# Editing an antibody Fv against CutA

The target is CutA, a divalent-cation tolerance protein from the TACK group of archaea. The binding site comprises its N-terminal loop and nearby helices.

Target sequence: MLWVCKVGLKIIYTTIGRDDAREFARKLVDGGLAACVNIVDIHSVYRWEGSIYSEDESLLIIKVSEEVFNKTYKYILENHPYELPELLVISPDKVFEKYEDWVINSCTYE

Starting binder: VH: QVQLQQSGPGLVKPSGTLSLTCAVSGASITDEDSLSWVRQSPGRGLEWIGGILLDGITRYSPSLKSRVTMSVDQPKNQFSLHLTSVTAADTAVYYCARNHNDTLYWGQGTLVTVSS VL: DIQLTQSPSSLSVSVGDRVTITCRASQAIDDDLAWYQQKPGKAPKLLLYAVDTLASGVPSRFSGSGSGTDFTLTISSLQPEDFATYYCQHNSYYVFFGGGTKVEIK

Structure prediction before any mutation:
């Protein structure tokens, strides 16, 4: 269709060890692969190979422009320290326009 | 049946402002509508100028953003285009368009000539 | 940002011919790609959206395909009313049109 208003950014959720979180986030932002990364301390409970684990880790909430998104997704897949990383992509329904502009401009120039 | 009727001057002086209005009949403009202006010239082909939603959210083509404003007049069931500081490069046929669900409606087109 | 390159820019064909028009994006895009038909003095008419979905009232001889950077409009058997200019269009954060393909009578 001619024009349907689309949001110009994606949100990526991934989990990572607390010791790795800040450096991984810095690399994303320094590389122009994200405008912002929120780091949240979490407790995870999951089943792996028949056993239940309970671990402390970090949740990364990554804001990235739609234009750069594919590069960011590929970077995370290739550089994430986990064998099977959580990697969830969320498309927002609506974003505050000035924040959206900031995210887009922050990714376009590295 | 839904119709989009365009109005506005077909001749604009250089450095002036191009102003067009699109009146919608047969349906009300709602928050489900995406409203656009598109222009077409022999040298540039089809060019999306921008769009507006009922709630006032606008999106403008980067090449025109500094010179474009759009508005919706919900009581009159109309939406409008203003393009400032026009030059000969802005001579084109201008179309309004309404996207409602899977249906795209077009205005009849307005030739706007920028000339002294 | 995203550029859409149509090929060919024009073609001469006969009624009954199979017509194929290509739209190439400068980078990979999603499936929000549309095709329009335009006759002189008229507004563009939507033919296909979402790559391969026919708009209401469009004959089944029109079909679309493609993904990533390469998209195709096909007219299986050209009819006299199909002589027109065809445009592809992508809607991302902004809207982009291809340069058009003029389909002329041979």
């Amino acid at each position: 269709m001619l024009w349907v208003c689309k949001v110009g950014l994606k949100i990526i959720y991934t989990t990572i060890g607390r010791d790795d979180a800040r450096e991984f986030a810095r690399k994303l932002v320094d590389g122009g692969l994200a405008a912002c990364v929120n780091i949240v301390d979490i407790h995870s409970v999951y089943r792996w190979e028949g056993s239940i684990y309970s671990e402390d880790e970090s949740l990364l909430i990554i804001k990235v422009s739609e234009e750069v998104f594919n590069k960011t997704y590929k970077y995370i897949l290739e550089n994430h320290p986990y064998e099977l990383p959580e990697l969830l992509v969320i498309s927002p329904d609506k974003v505050f326009e000035k924040y959206e502009d900031w995210v887009i401009n922050s990714c376009t120039y590295e | 049946q839904v119709q989009l009727q365009q109005s506005g001057p077909g001749l604009v002086k250089p450095s002036g402002t191009l102003s067009l209005t699109c009146a919608v009949s047969g349906a009300s403009i709602t928050d489900e509508d995406s409203l656009s202006w598109v222009r077409q010239s022999p040298g540039r082909g089809l060019e999306w100028i921008g769009g507006i939603l009922l709630d006032g959210i606008t999106r403008y083509s980067p090449s025109l953003k500094s010179r474009v404003t759009m508005s919706v007049d919900q009581p009159k069931n109309q939406f409008s285009l203003h393009l400032t500081s026009v030059t000969a490069a802005d001579t084109a046929v201008y179309y309004c368009a309404r996207n409602h669900n899977d249906t795209l409606y077009w205005g009849q087109g307005t030739l706007v000539t920028v000339s002294s | 940002d995203i550029q859409l390159t149509q090929s060919p820019s024009s073609l001469s064909v006969s009624v009954g011919d199979r017509v194929t028009i290509t739209c190439r994006a400068s980078q990979a895009i999603d499936d929000d790609l549309a095709w329009y038909q335009q006759k002189p003095g008229k507004a563009p008419k939507l033919l296909l959206y979402a790559v391969d979905t026919l708009a209401s009232g469009v004959p089944s001889r029109f079909s679309g395909s493609g993904s990533g950077t390469d998209f195709t409009l096909t007219i299986s058997s050209l009819q006299p009313e199909d002589f027109a200019t065809y445009y592809c269009q992508h809607n991302s954060y902004y809207v982009f049109f291809g340069g058009g393909t003029k389909v002329e009578i041979k």

Every structure and binding outcome here comes from computational prediction rather than measurement. Binder residues are labelled heavy or light and numbered sequentially along each chain; all others belong to the target. Each design is compared with its parent, the best design so far.

At the start, target M1, L2 and W3 sit between the heavy and light chains, while K6 forms salt bridges with light D30 and D32.

## Heavy S to I at position 36, G to L at 51, L to N at 53

Heavy S36 lies against L2, heavy G51 grazes W3, and heavy L53 covers W3 and C5. If you make these edits, predicted binding stays about the same, and the parent is kept. Heavy I36 now meets W3, and heavy L51 takes over the packing that heavy N53 gives up, so gains and losses may cancel.

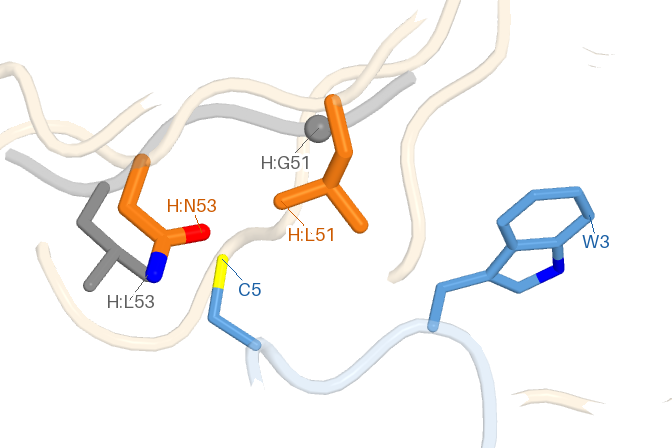
Heavy G51 to L and L53 to N near W3 and C5, with old side chains gray, new ones orange and target residues blue. Each close-up shows one of several predicted models, with close polar atoms joined by dashes; the discussion ignores those that don't recur across predictions.

## Heavy L to Q at position 53; light D to N at 30

Heavy L53 contacts W3 and C5, and light D30 pairs with K6. Introduced together, the edits lower predicted affinity. No reliable pose emerges, though removing both hydrophobic packing and a salt bridge is a plausible cause.

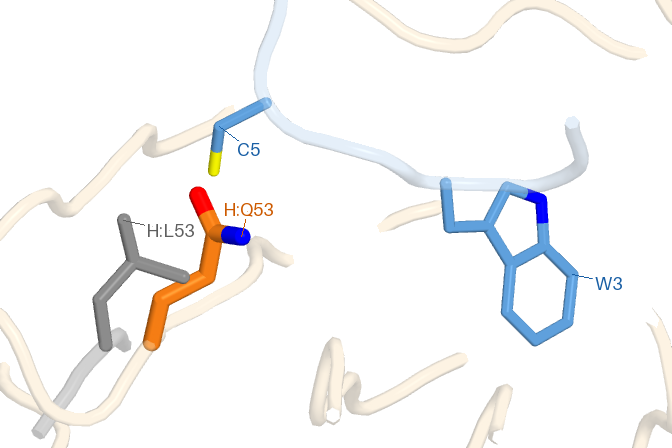
Heavy L53 to Q near target W3 and C5.

## Heavy S to G at position 36; light Q to M at 27, S to W at 92

Heavy S36 touches L2, while light Q27 and S92 only brush target E67 and K6, respectively. Under these edits, modelled binding is worse. The complex is too uncertain to show which edit is responsible.

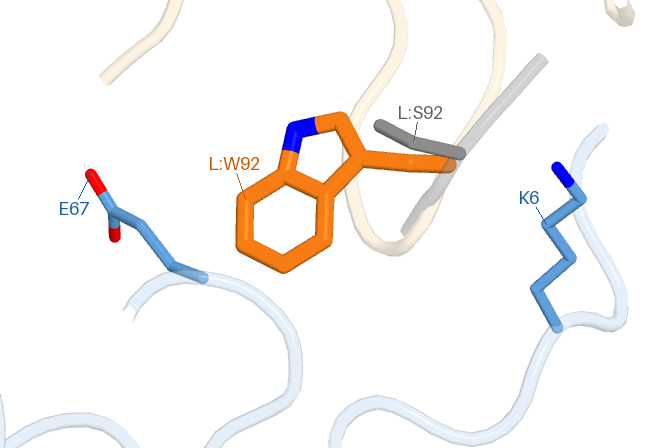
Light S92 to W near target K6 and E67.

## Light D to Y at position 32, Q to Y at 89

Light D32 pairs with K6, and light Q89 hydrogen-bonds to the backbone of M1 and L2. If you put tyrosine at both positions, predicted binding goes down. The pose is unresolved, but the rings cannot keep the salt bridge and may crowd the N-terminus.

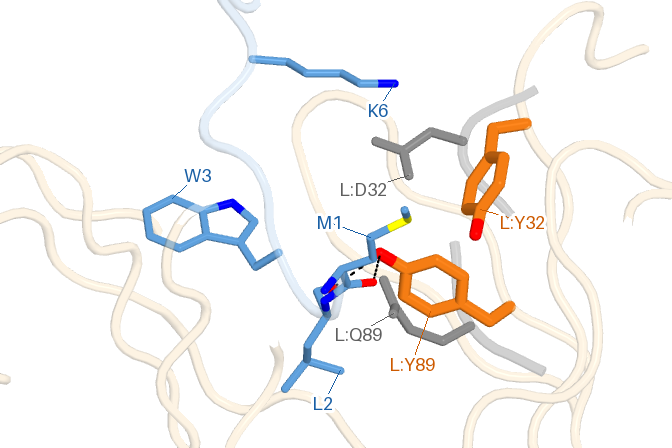
Light Q89 to Y and D32 to Y near target M1, L2, W3 and K6.

## Heavy L to Y at position 53, N to Y at 99, N to F at 101

Heavy L53 rests on W3 and C5, heavy N99 contacts M1, and heavy N101 skims M1. Introduced into the binder, these aromatics compromise computed affinity. Without a dependable pose, crowding is only a guess.

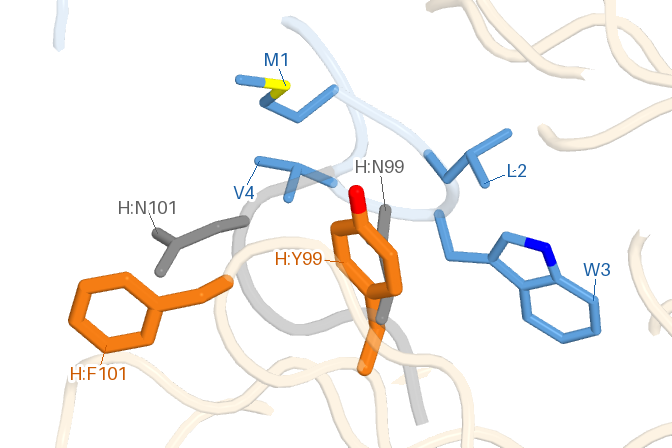
Heavy N99 to Y and N101 to F near target M1 through V4.

## Heavy I to F at position 57; light A to Y at 28, Y to F at 93

Heavy I57 grazes C5 and K94, and light A28 has no lasting contact. Light Y93 lies against G8, E100 and I104, hydrogen-bonding to E100. Under these edits, predicted binding is better, and this design becomes the parent.

The pose shifts. Heavy F57 covers V4 and K6, light Y28 reaches V68, K71 and Y109, and light F93 loses the hydrogen bond but adds V7. Broader aromatic packing probably helps, although no single edit can take the credit.

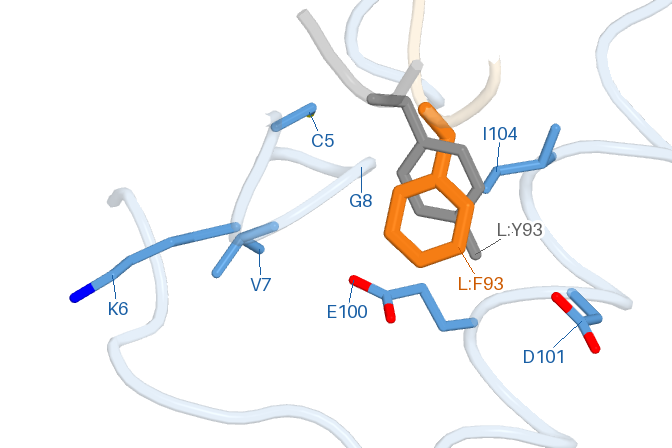
Light Y93 to F near target V7, G8, E100 and I104.

## Heavy I to S at position 52, L to W at 53, R to Y at 59

In the new parent, heavy I52 brushes V4, heavy L53 contacts V4 and K6, and heavy R59 hydrogen-bonds to the backbone of C5 and K6. If you make these edits, predicted binding drops sharply. No trustworthy pose remains; losing the arginine's bonds may contribute.

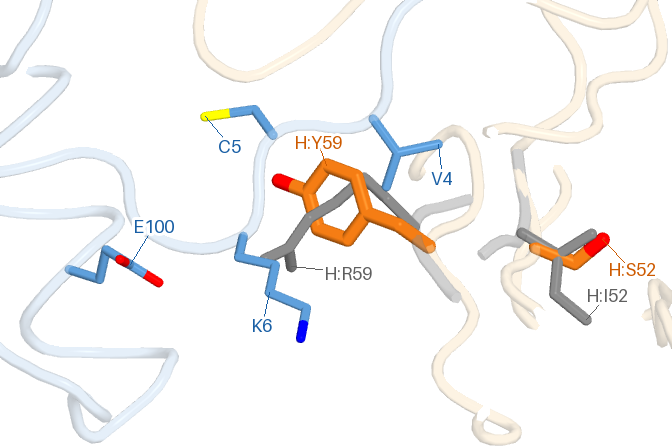
Heavy R59 to Y and I52 to S, overlaid on the parent's pose, near target V4, C5, K6 and E100.

## Light D to G at position 32

Light D32 now lies against W3, hydrogen-bonding to it and to the M1 backbone. Introduced alone, glycine lowers modelled affinity. It makes no stable contact, and neighbouring light residues lose contacts with target E67 and Y109. This suggests that aspartate both holds W3 and positions its own loop.

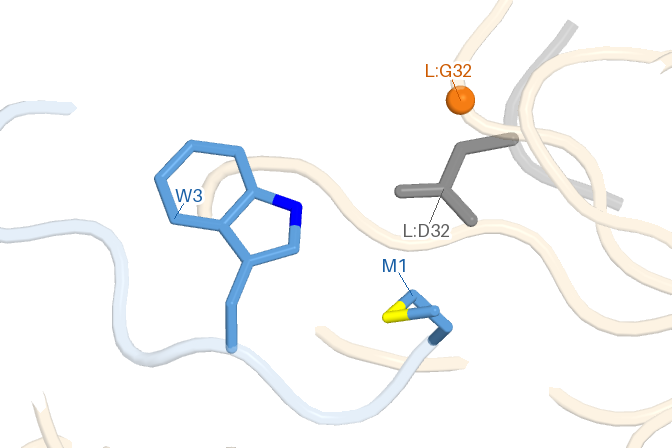
Light D32 to G near target M1 and W3.

## Heavy L to Q at position 53, L to V at 104

Heavy L53 touches V4 and K6, and heavy L104 touches L2. Under these edits, computed binding is better, and both carry forward.

Heavy Q53 hydrogen-bonds to K6, while heavy V104 still reaches L2. The same glutamine appears in an earlier, weaker design, but with a different companion edit and a parent whose heavy L53 faces W3 and C5. A polar side chain may suit the position once it faces K6.

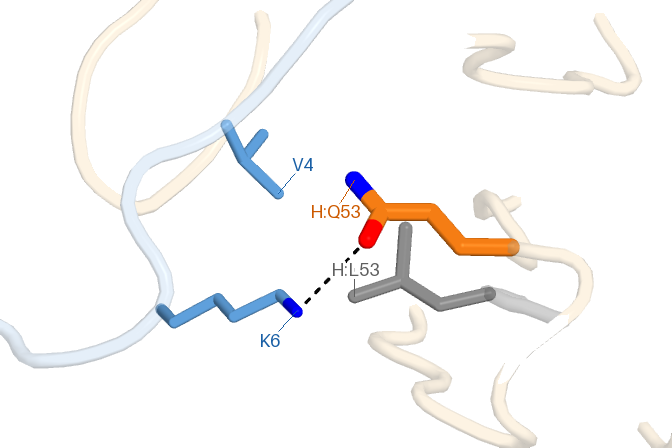
Heavy L53 to Q near target V4 and K6.

## Heavy S to G at position 34, N to L at 99

Heavy S34 supports W3. Heavy N99 contacts M1 and L2 and hydrogen-bonds to the L2 backbone. If you make both edits, predicted binding goes down. Heavy G34 scarcely reaches W3, and heavy L99 meets M1 and W3 but has no amide for the backbone bond. Either loss could matter.

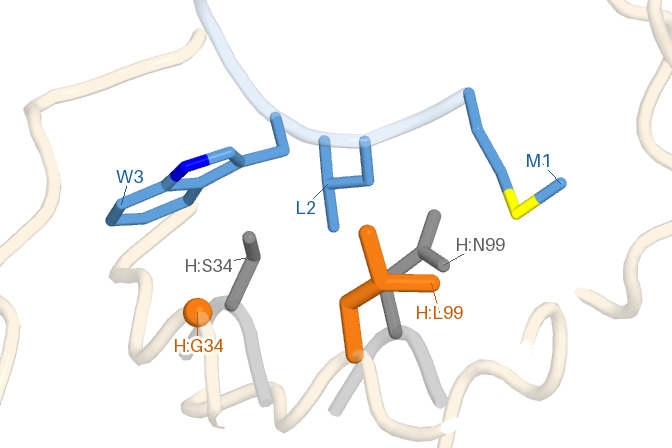
Heavy N99 to L and S34 to G near target M1, L2 and W3.

## Heavy F to T at position 57; light N to D at 91, F to Y at 93

Heavy F57 covers V4 and K6, light N91 bonds to the backbone of M1 and W3, and light F93 sits among C5, V7, G8, E100 and I104. Introduced together, these edits severely compromise predicted affinity. The pose is uncertain, but losing one ring and making another more polar could weaken hydrophobic packing.

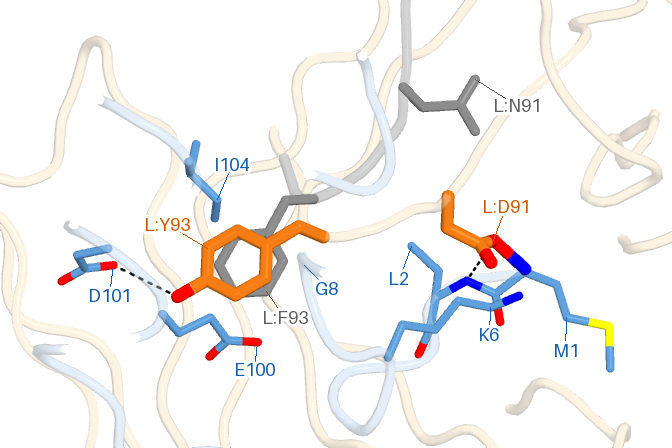
Light F93 to Y and N91 to D near target M1, G8, E100 and I104.

## Light D to W at position 32

Light D32 rests against W3. Under this edit, modelled binding is far worse. The tryptophan meets V4 and K6 instead, and light I29, D30 and H90 lose contacts with target E67. As with glycine, replacing the aspartate appears to unsettle the surrounding loop.

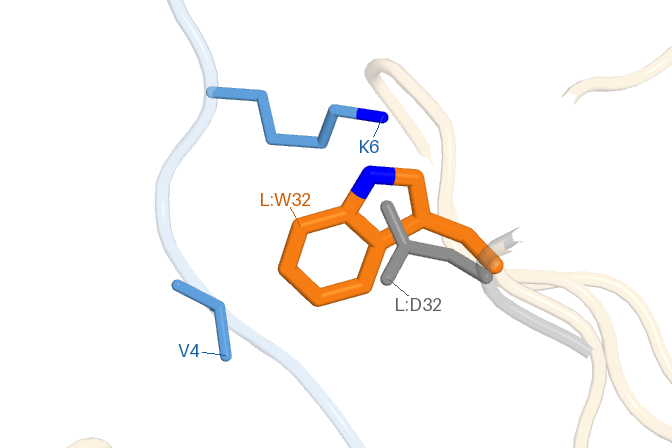
Light D32 to W near target V4 and K6, with the parent overlaid on the new pose.

## Light S to D at position 92

Light S92 hydrogen-bonds to E67 and pairs backbone to backbone with C5. If you make this edit, predicted binding falls steeply. The backbone bond survives, but the new carboxylate sits close to E66 and E67, making charge repulsion the likely cause.

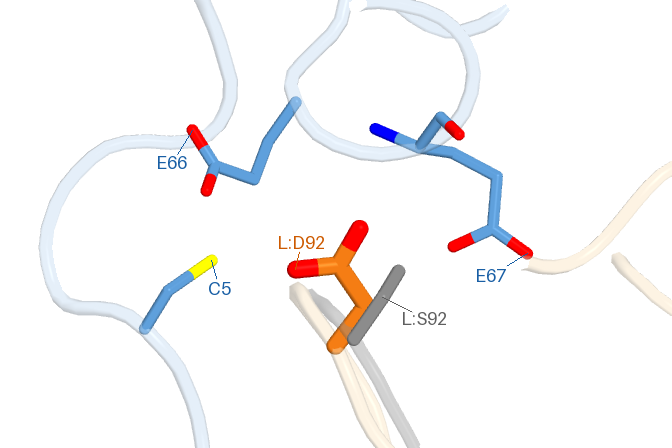
Light S92 to D near target C5, E66 and E67.

## Light N to D at position 91

Light N91 touches M1 and W3 and bonds to their backbone. Introduced alone, aspartate reduces computed affinity. It keeps those contacts and adds a bond to the L2 backbone, while heavy N99 loses its own. With both gains and losses, the contacts offer no clear explanation.

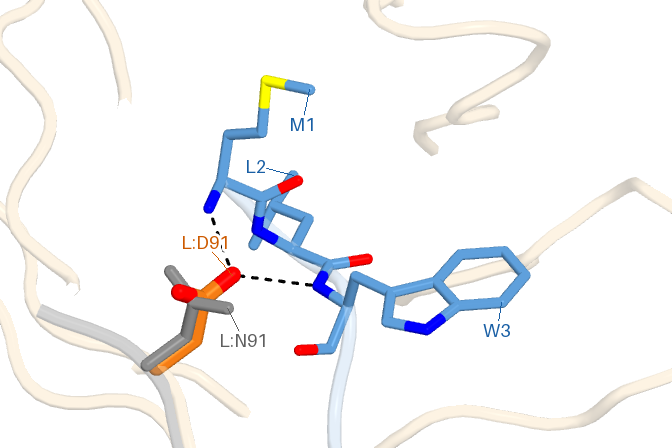
Light N91 to D near target M1, L2 and W3.

## Heavy R to T at position 59, D to R at 102; light D to Q at 30

Heavy R59 holds V4 and the backbone of C5 and K6, heavy D102 skims M1, and light D30 hydrogen-bonds to E67 and N70. Under these edits, predicted binding is far worse. There is no reliable pose to inspect, but threonine is probably too short to replace the arginine's bonds.

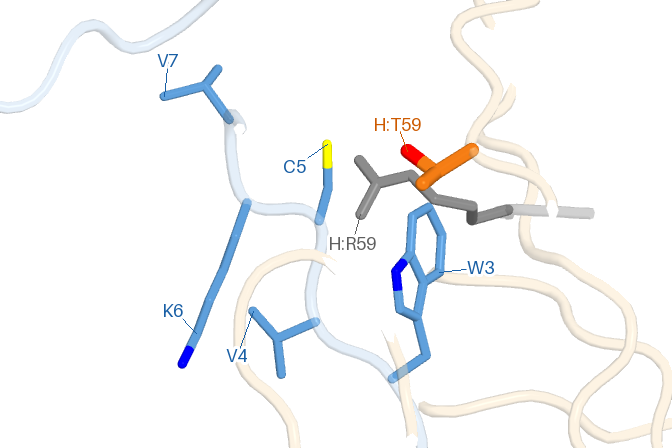
Heavy R59 to T near target V4, C5 and K6.

## Light D to N at position 30

Light D30 makes a backbone hydrogen bond with E67 and also bonds to N70. If you make this edit, predicted binding goes up, and the edit is kept. Light N30 loses the N70 bond but retains the backbone bond and settles against E67.

Removing a negative charge near E66 and E67 probably eases repulsion. In the starting pose, light D30 pairs with K6, which may explain why the earlier design containing this edit fares differently.

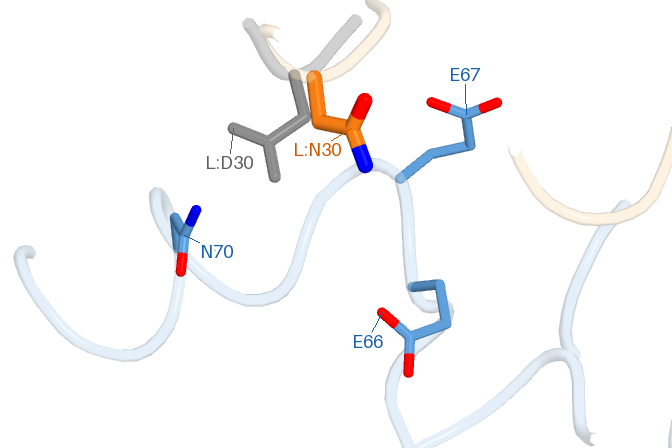
Light D30 to N near target E66, E67 and N70.

## What this target wants from a binder

This last design is the best overall, with predicted binding far better than the start. It carries heavy Q53, F57 and V104, and light Y28, N30 and F93.

Final binder: VH: QVQLQQSGPGLVKPSGTLSLTCAVSGASITDEDSLSWVRQSPGRGLEWIGGIQLDGFTRYSPSLKSRVTMSVDQPKNQFSLHLTSVTAADTAVYYCARNHNDTVYWGQGTLVTVSS VL: DIQLTQSPSSLSVSVGDRVTITCRASQYINDDLAWYQQKPGKAPKLLLYAVDTLASGVPSRFSGSGSGTDFTLTISSLQPEDFATYYCQHNSFYVFFGGGTKVEIK

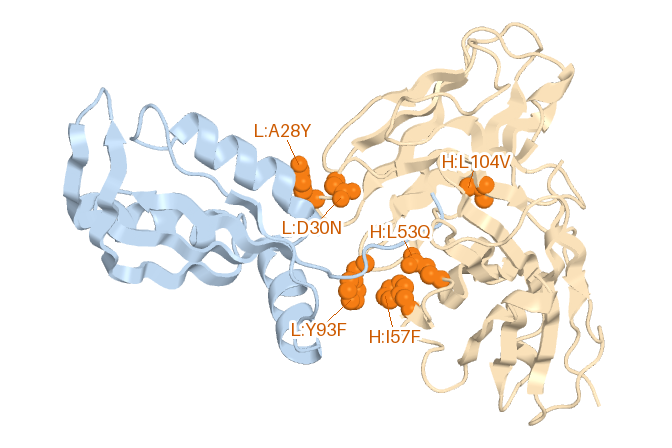
The final complex, with the target pale blue, the binder pale orange and side chains that differ from the start as orange spheres.

The predictions favor enclosing the target's N-terminus with nonpolar and aromatic side chains: light L46 and Y49 against M1, and heavy V104 and W106 against L2. Its exposed backbone takes hydrogen bonds from the amides of light Q89, light N91 and heavy N99, and from the long side chain of heavy R59.

Further out, they favor aromatics as a group: heavy F57 on V4 and K6, light Y28 on V68 and K71, and light F93 between the N-terminal loop and I104. Neutral polar side chains suit heavy 53 beside K6, and light 30 and 92 beside E67.

They disfavor negative charge near E66 and E67 or at light 91, and either glycine or tryptophan in place of light D32. Designs that replace the backbone-binding side chains also lose predicted affinity, although most of those edits are tested only in combination.